The binder covered a mostly helical surface of a DUF2218 domain-containing protein, where histidines and aromatic side chains lay among positively charged residues. It was a 68-residue minibinder that met this surface mainly through its first two helices. However plausible they look, the structures and binding effects here were all computed, not measured.

Target sequence: MTNPTTTSAAASVPTSHGSRYLQQLCKHWAHNLKVEFTADHGTVTFPKDARGADFPGDAVATFDAAADALTVRIDASSPEQLEALKGAVARHLDRFAFREAPLAFDWR

Starting binder: QEYVTPRAESIVDFFVELKKNFDDQAGGPVPVAFLRRTYREALLADYGFSEEEAQRIFRVFLAKARAQ

This is the structural model for those sequences.
Amino acid sequence: MTNPTTTSAAASVPTSHGSRYLQQLCKHWAHNLKVEFTADHGTVTFPKDARGADFPGDAVATFDAAADALTVRIDASSPEQLEALKGAVARHLDRFAFREAPLAFDWR
Amino acid sequence: QEYVTPRAESIVDFFVELKKNFDDQAGGPVPVAFLRRTYREALLADYGFSEEEAQRIFRVFLAKARAQ
């Protein structure tokens, strides 16, 4: 019953457009990845072998939209996978955010 | 009229919706050149299309966006 994942991180991104970005990001990734979402909650699963990788396990990004923030949490299988996904999430959200980019990611 | 697969047509519909968001943020239509660069990056890097397929998909997108 041990869950050795020490490689989770979360950020609360200030924005009044969180639901829009969440849905755009989820629709974007649904073309390639397993995605489930509503207007204010979404999960994206990144396979361990995505893009030819060989990570220890799958990762999940979870998004929650509120009126004034978009919360992002990443549960990865390794520090390397976590860092890669922080970059991917930030890059894609900045693309959708357009004039608000670069978004302020304070990963904890 | 150019043909694209059902998967590519789903991506085109997403691009039309995404343009609407960009226009809202800009307060008017964003430049086609911005859309071309942004969507080409996604088509090549994220969706795995060839350069030729990406160009075709972008033309389908433009046609659909104009029909709005």

## Step 1: Asp24

The first substitution, aspartate 24 to serine, removed a salt bridge between the binder's first helix and target Arg20. Predicted binding hardly changed, so the starting design remained the baseline, the best design so far. Ser24 made no lasting contact, which suggested that the bridge had contributed little.

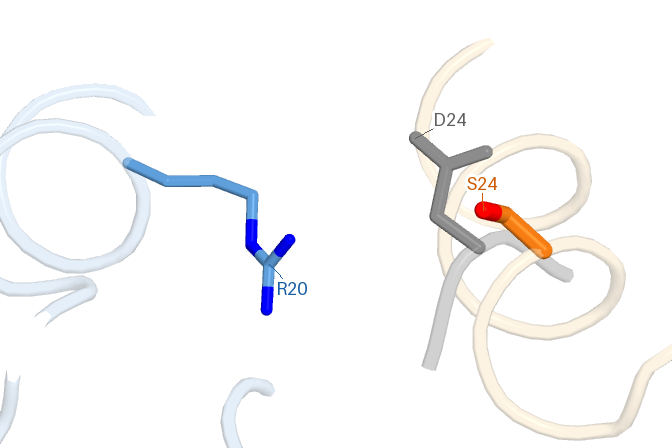
Aspartate 24 to serine beside target Arg20, with the old side chain gray, the new one orange and target residues blue. Only one of the repeated predictions is pictured each time, with dashes for its possible hydrogen bonds; the text counts only contacts that most of the models share.

## Step 2: Ser10

Changing serine 10 to lysine replaced a first-helix residue that hydrogen-bonded to target His31. The variant was predicted to bind more weakly and was dropped. It could not be placed reliably, perhaps because a long, positive side chain suited this short polar contact poorly.

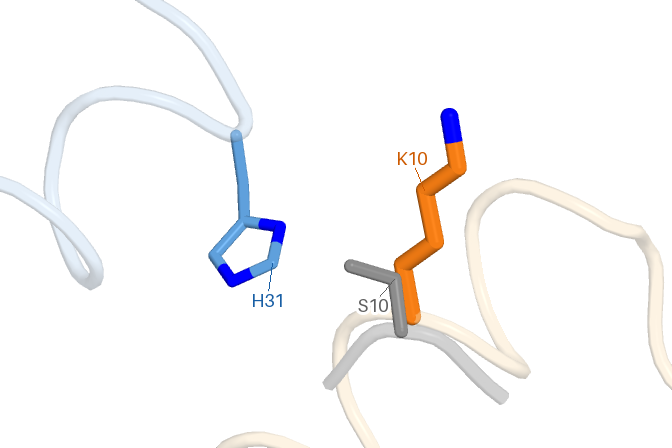
Serine 10 to lysine, with target His31.

## Step 3: Asp24 and Ala45

Aspartate 24 to tryptophan came together with alanine 45 to glutamate. The aspartate had paired with target Arg20, while the alanine, on the second helix, only grazed target Arg51. The pair was predicted to stabilize the complex and entered the baseline.

Trp24 lay against target His17 and Arg20, and Glu45 made a backbone hydrogen bond to Arg51. Binder Asn21 and Gln25 also gained hydrogen bonds. The broad indole ring plausibly helped, though this step did not separate the two substitutions.

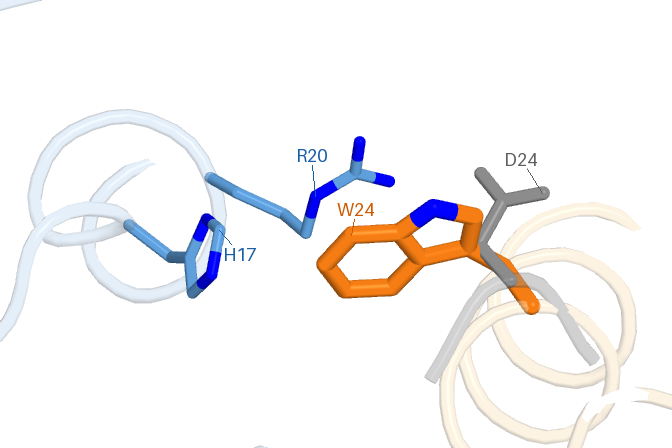
Aspartate 24 to tryptophan, with target His17 and Arg20.

## Step 4: Ala42

On the second helix, alanine 42 to tryptophan enlarged a residue that scarcely reached target His28 and Arg95. Predicted binding stayed level, and the baseline kept alanine. The ring contacted target His28, His92, Arg95 and Phe96, but binder Arg7 and Asn21 lost contacts, possibly cancelling the gain.

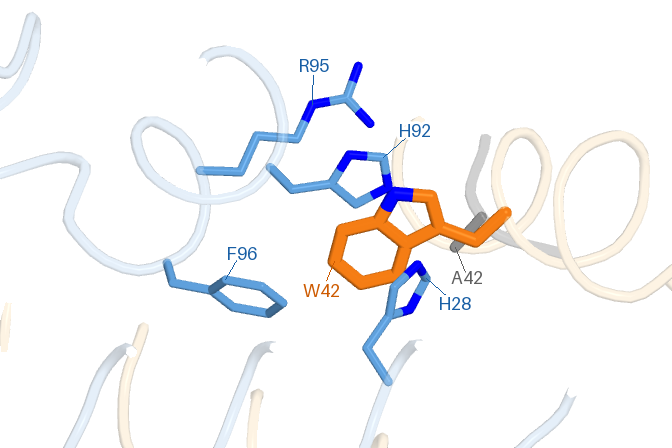
Alanine 42 to tryptophan, with target His28, His92, Arg95 and Phe96.

## Step 5: Trp24

Tryptophan 24 to tyrosine shrank the ring resting on target His17 and Arg20. This was predicted to destabilize the complex, so tryptophan stayed. Tyrosine reached only Arg20, and the hydrogen bonds recently gained by binder Asn21 and Gln25 disappeared. Spanning both target residues may have steadied this end of the helix.

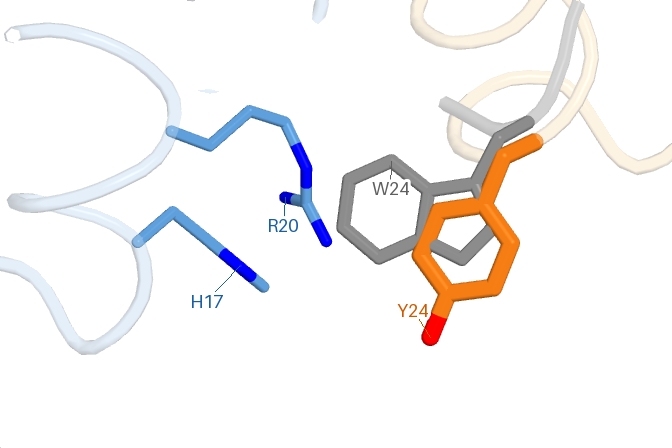
Tryptophan 24 to tyrosine, with target His17 and Arg20.

## Step 6: Ile11

Next came isoleucine 11 to threonine, where the first helix leaned on target His31. The variant was predicted to bind far more weakly and was discarded. No dependable bound arrangement emerged, but the smaller, more polar threonine probably covered the histidine ring less well.

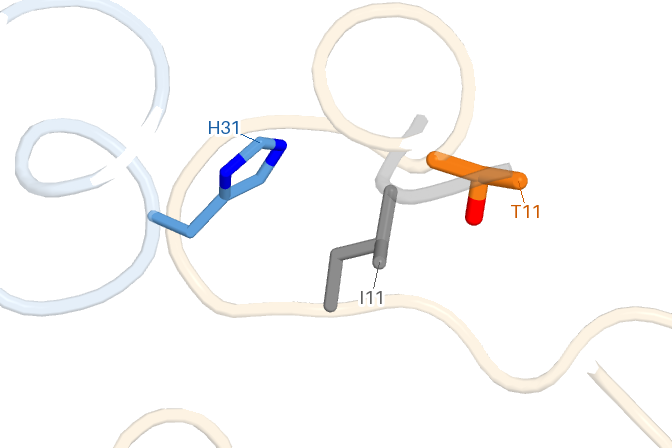
Isoleucine 11 to threonine, overlaid on the earlier design's pose beside target His31.

## Step 7: Phe22

Phenylalanine 22 to tyrosine added a hydroxyl to a first-helix ring touching target Phe98. The complex was predicted to be about as stable as before, and the baseline stood. Tyr22 kept that contact and hydrogen-bonded to the backbone of target Arg95, a gain perhaps offset by contacts lost at binder Gln25.

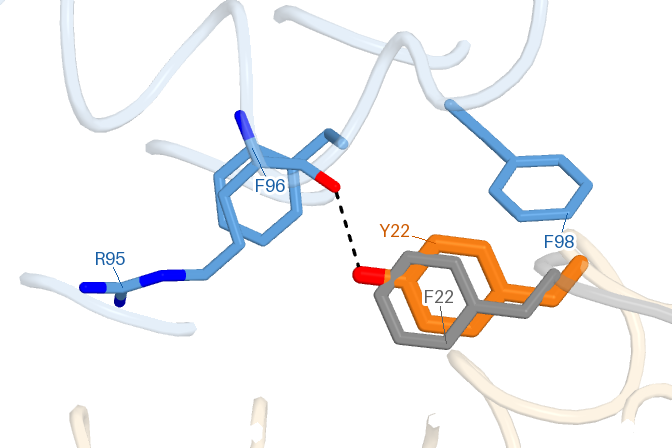
Phenylalanine 22 to tyrosine, with target Arg95, Phe96 and Phe98.

## Step 8: Gln25

Glutamine 25 to isoleucine altered a residue near the end of the first helix. It had nestled against a target loop and hydrogen-bonded to the backbone of target Phe96, Phe98 and Arg99. The substitution was predicted to destabilize the complex severely and was rejected. The binder's placement became uncertain, plausibly because isoleucine's branched hydrocarbon side chain could not replace those bonds.

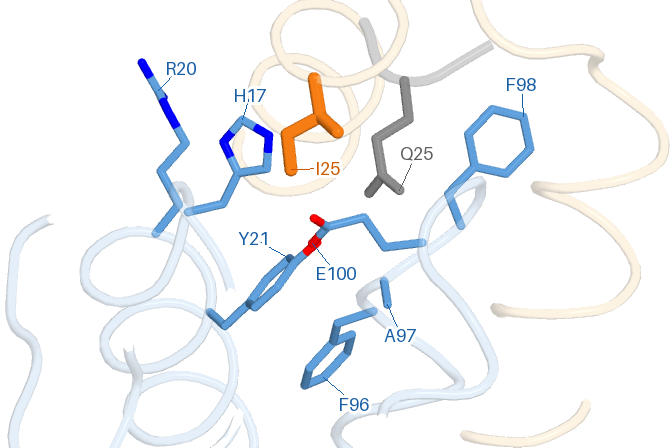
Glutamine 25 to isoleucine, with target residues including Tyr21, Phe96, Ala97 and Phe98.

## Step 9: Leu18

Leucine 18 to asparagine put a polar group where the first helix touched target Gln24 and Phe96. This design was predicted to bind more tightly and became the baseline. Asn18 still touched Phe96 and hydrogen-bonded to Gln24, which lost its bond to binder Asn21. Binder Phe22 also reached target Arg95. An amide probably complemented the target's glutamine better than leucine had.

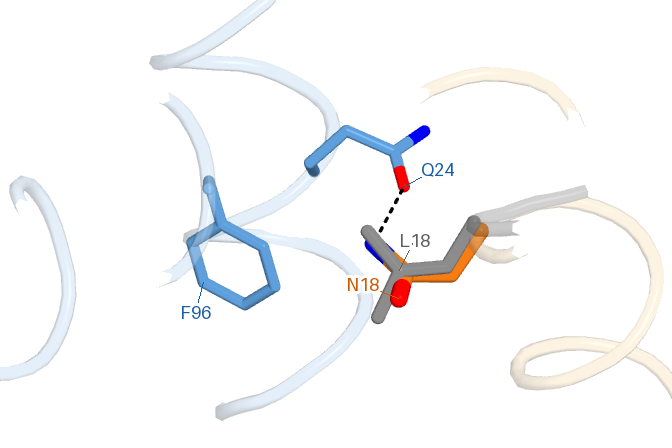
Leucine 18 to asparagine, with target Gln24 and Phe96.

## Step 10: Val12

Valine 12 to isoleucine enlarged a first-helix residue with no persistent target contact. Predicted binding was essentially unchanged, and valine stayed. Isoleucine did not engage the target either, which likely explained the indifference.

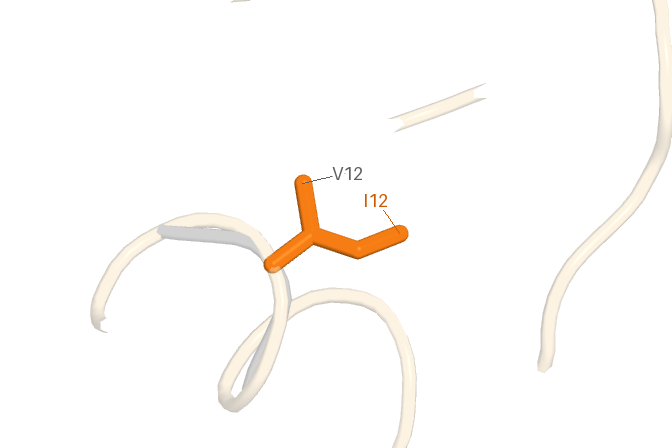
Valine 12 to isoleucine, with no target residue near enough to draw.

## Step 11: Ala42

Alanine 42 to tryptophan was tried again, with the alanine still only brushing target His28 and Arg95. This time it was predicted to stabilize the complex and was carried forward.

Trp42 settled against target His28 and Phe96. Binder Arg7 gained a hydrogen bond to the backbone of target His31, and binder Ala26 met target Phe98, although binder Asp46 lost its salt bridge to target Arg95. Only Asn18 distinguished this design from the one in step 4, so replacing leucine may have let the large ring fit more comfortably.

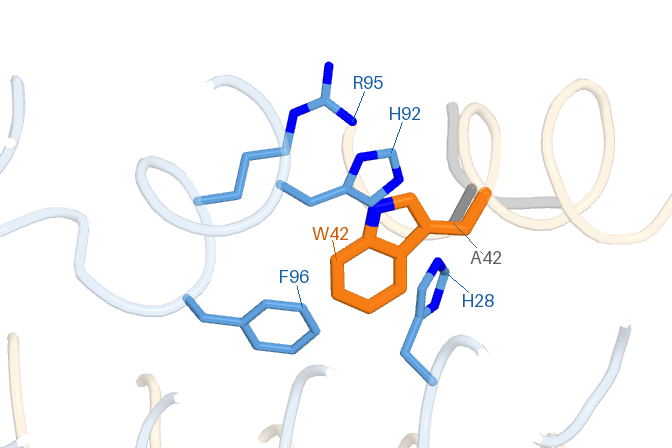
Alanine 42 to tryptophan, among target His28, His92, Arg95 and Phe96.

## Step 12: Glu17 and Gln25

Glutamate 17 to arginine was combined with glutamine 25 to serine. On the first helix, Glu17 had hydrogen-bonded to target Gln24 and formed a salt bridge with target Lys27, while Gln25 held the target backbone between Phe96 and Arg99. The variant was predicted to bind much more weakly and was set aside. It had no trustworthy pose. Repulsion from Lys27 and serine's short reach were both possible causes.

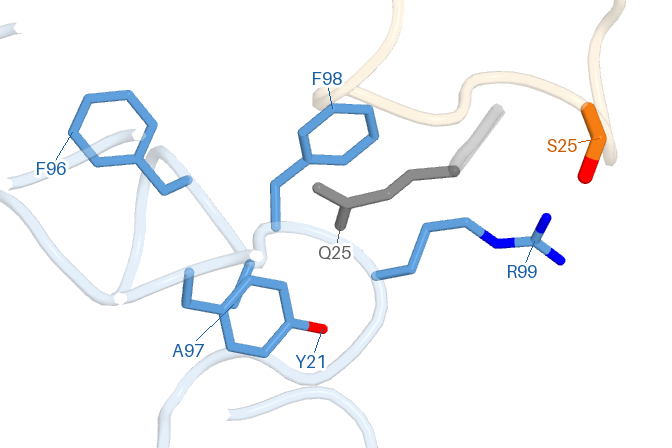
Glutamine 25 to serine, overlaid on the earlier design's pose, with target Tyr21 and Phe96 through Arg99.

## Step 13: Phe22

Phenylalanine 22 to isoleucine removed an aromatic neighbour of target Phe98. A large destabilization was predicted, so phenylalanine remained. Ile22 still touched Phe98, but binder Gln25 no longer rested on target Ala97 and Phe98. Since tyrosine had been tolerated, a ring here may have helped seat Gln25 against the loop.

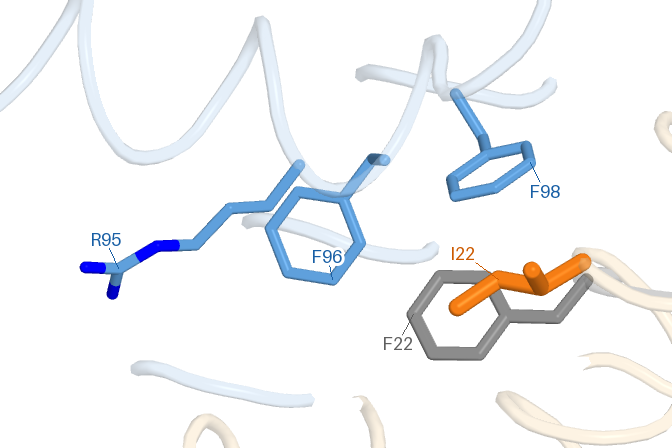
Phenylalanine 22 to isoleucine, with target Arg95, Phe96 and Phe98.

## Step 14: Asn21

Asparagine 21 to histidine changed a first-helix residue that touched target Arg20 and Gln24 and hydrogen-bonded to Arg20 and the Phe96 backbone. The result was predicted to bind more tightly and took over as the baseline.

His21 kept the bond to that backbone and fitted against target Tyr21, Gln24 and Phe96. Binder Gln25 traded its hydrogen bond to Phe96 for one to target Tyr21. Histidine likely suited this spot by combining a hydrogen-bonding group with a flat surface for its aromatic neighbours.

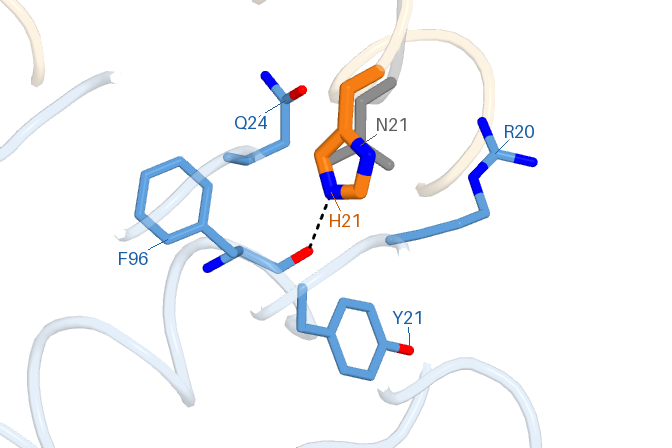
Asparagine 21 to histidine, with target Arg20, Tyr21, Gln24 and Phe96.

## Step 15: Gln25

Glutamine 25 to tyrosine replaced the amide now bonded to target Tyr21 and the backbone of target Phe98 and Arg99. It was predicted to destabilize the complex greatly and was not kept. Tyr25 nevertheless made extensive contacts, including hydrogen bonds to target Tyr21 and the backbone of target Ala97 and Glu100. Binder His21 lost its packing against target Phe96, but the contacts did not readily explain so large a drop.

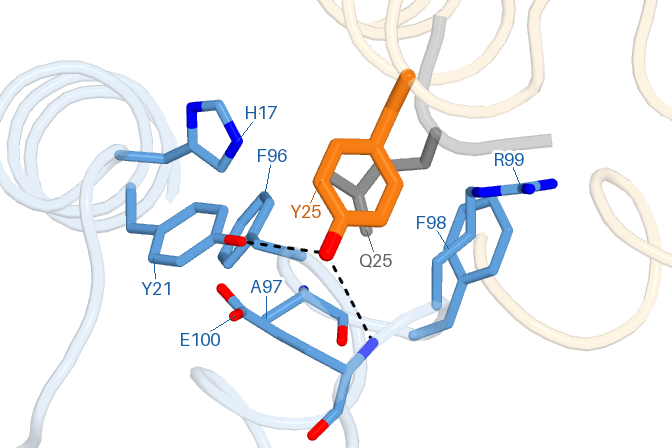
Glutamine 25 to tyrosine, with target His17, Tyr21 and Phe96 through Glu100.

## Step 16: Asn18 and Gln25

Asparagine 18 to methionine accompanied glutamine 25 to serine. Asn18 had bonded to target Gln24, and Gln25 to target Tyr21 and the loop backbone. Far weaker binding was predicted, leaving the baseline intact.

Met18 lay against target Gln24 and Phe96 without the hydrogen bond. Ser25 bonded to the target backbone but missed Tyr21, and binder Phe22 lost contact with target Phe98. Neither substitution was isolated, although earlier results made the loss of glutamine a likely contributor.

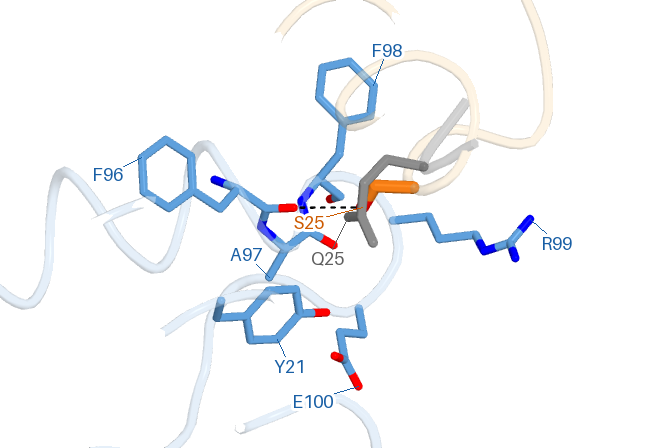
Glutamine 25 to serine, with target Tyr21 and Phe96 through Glu100.

## Step 17: Thr38

Threonine 38 to glutamine lengthened a second-helix residue resting against target Arg95. The variant was predicted to bind about equally well, so threonine was retained. Gln38 added a hydrogen bond to Arg95 while binder Glu41 lost its salt bridge to it, apparently an even exchange.

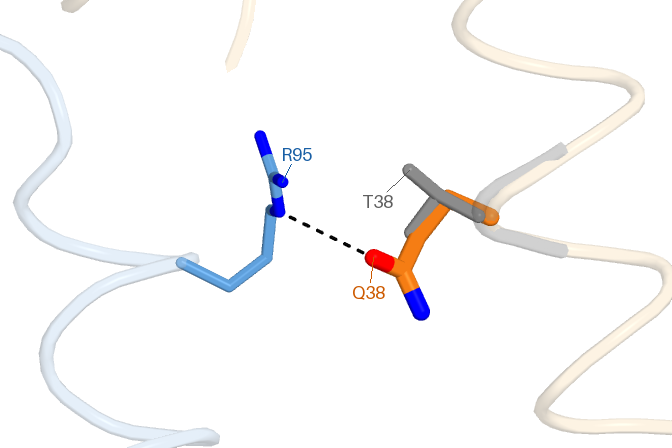
Threonine 38 to glutamine, with target Arg95.

## What the predictions favored

The best design came from step 14 and carried Asn18, His21, Trp24, Trp42 and Glu45. It was predicted to bind far more tightly than the start, with a confidently modelled interface.

Final binder: QEYVTPRAESIVDFFVENKKHFDWQAGGPVPVAFLRRTYREWLLEDYGFSEEEAQRIFRVFLAKARAQ

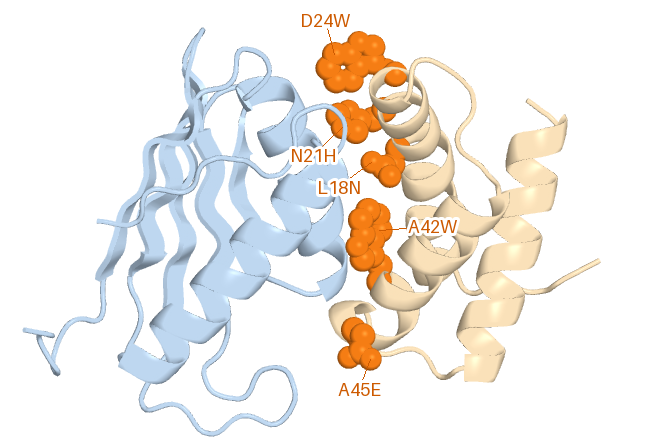
The final complex, with the target pale blue, the binder pale orange and side chains that differ from the start as orange spheres.

On the binder's first helix, the predictions favored glutamine at 25 to hydrogen-bond with the target loop, supported by an aromatic ring at 22 beside target Phe98. They preferred tryptophan at 24 across target His17 and Arg20, histidine at 21 against target Tyr21 and Phe96, and asparagine at 18 facing target Gln24. Near target His31, hydrophobic Ile11 and small Ser10 fared better than their replacements.

On the second helix, tryptophan at 42 helped only once Asn18 was present, and Glu45 paired with target Arg51 but was never tested alone. Binder Phe14, Asp46 and Tyr47 surrounded target His28, though their importance went untested.

The predictions argued against replacing binder Gln25, since every variant that did so fared far worse. They also disfavored isoleucine at 22, the smaller tyrosine ring at 24, threonine at 11 and lysine at 10. Added contacts were no guarantee of tighter predicted binding, especially when neighbouring residues lost theirs.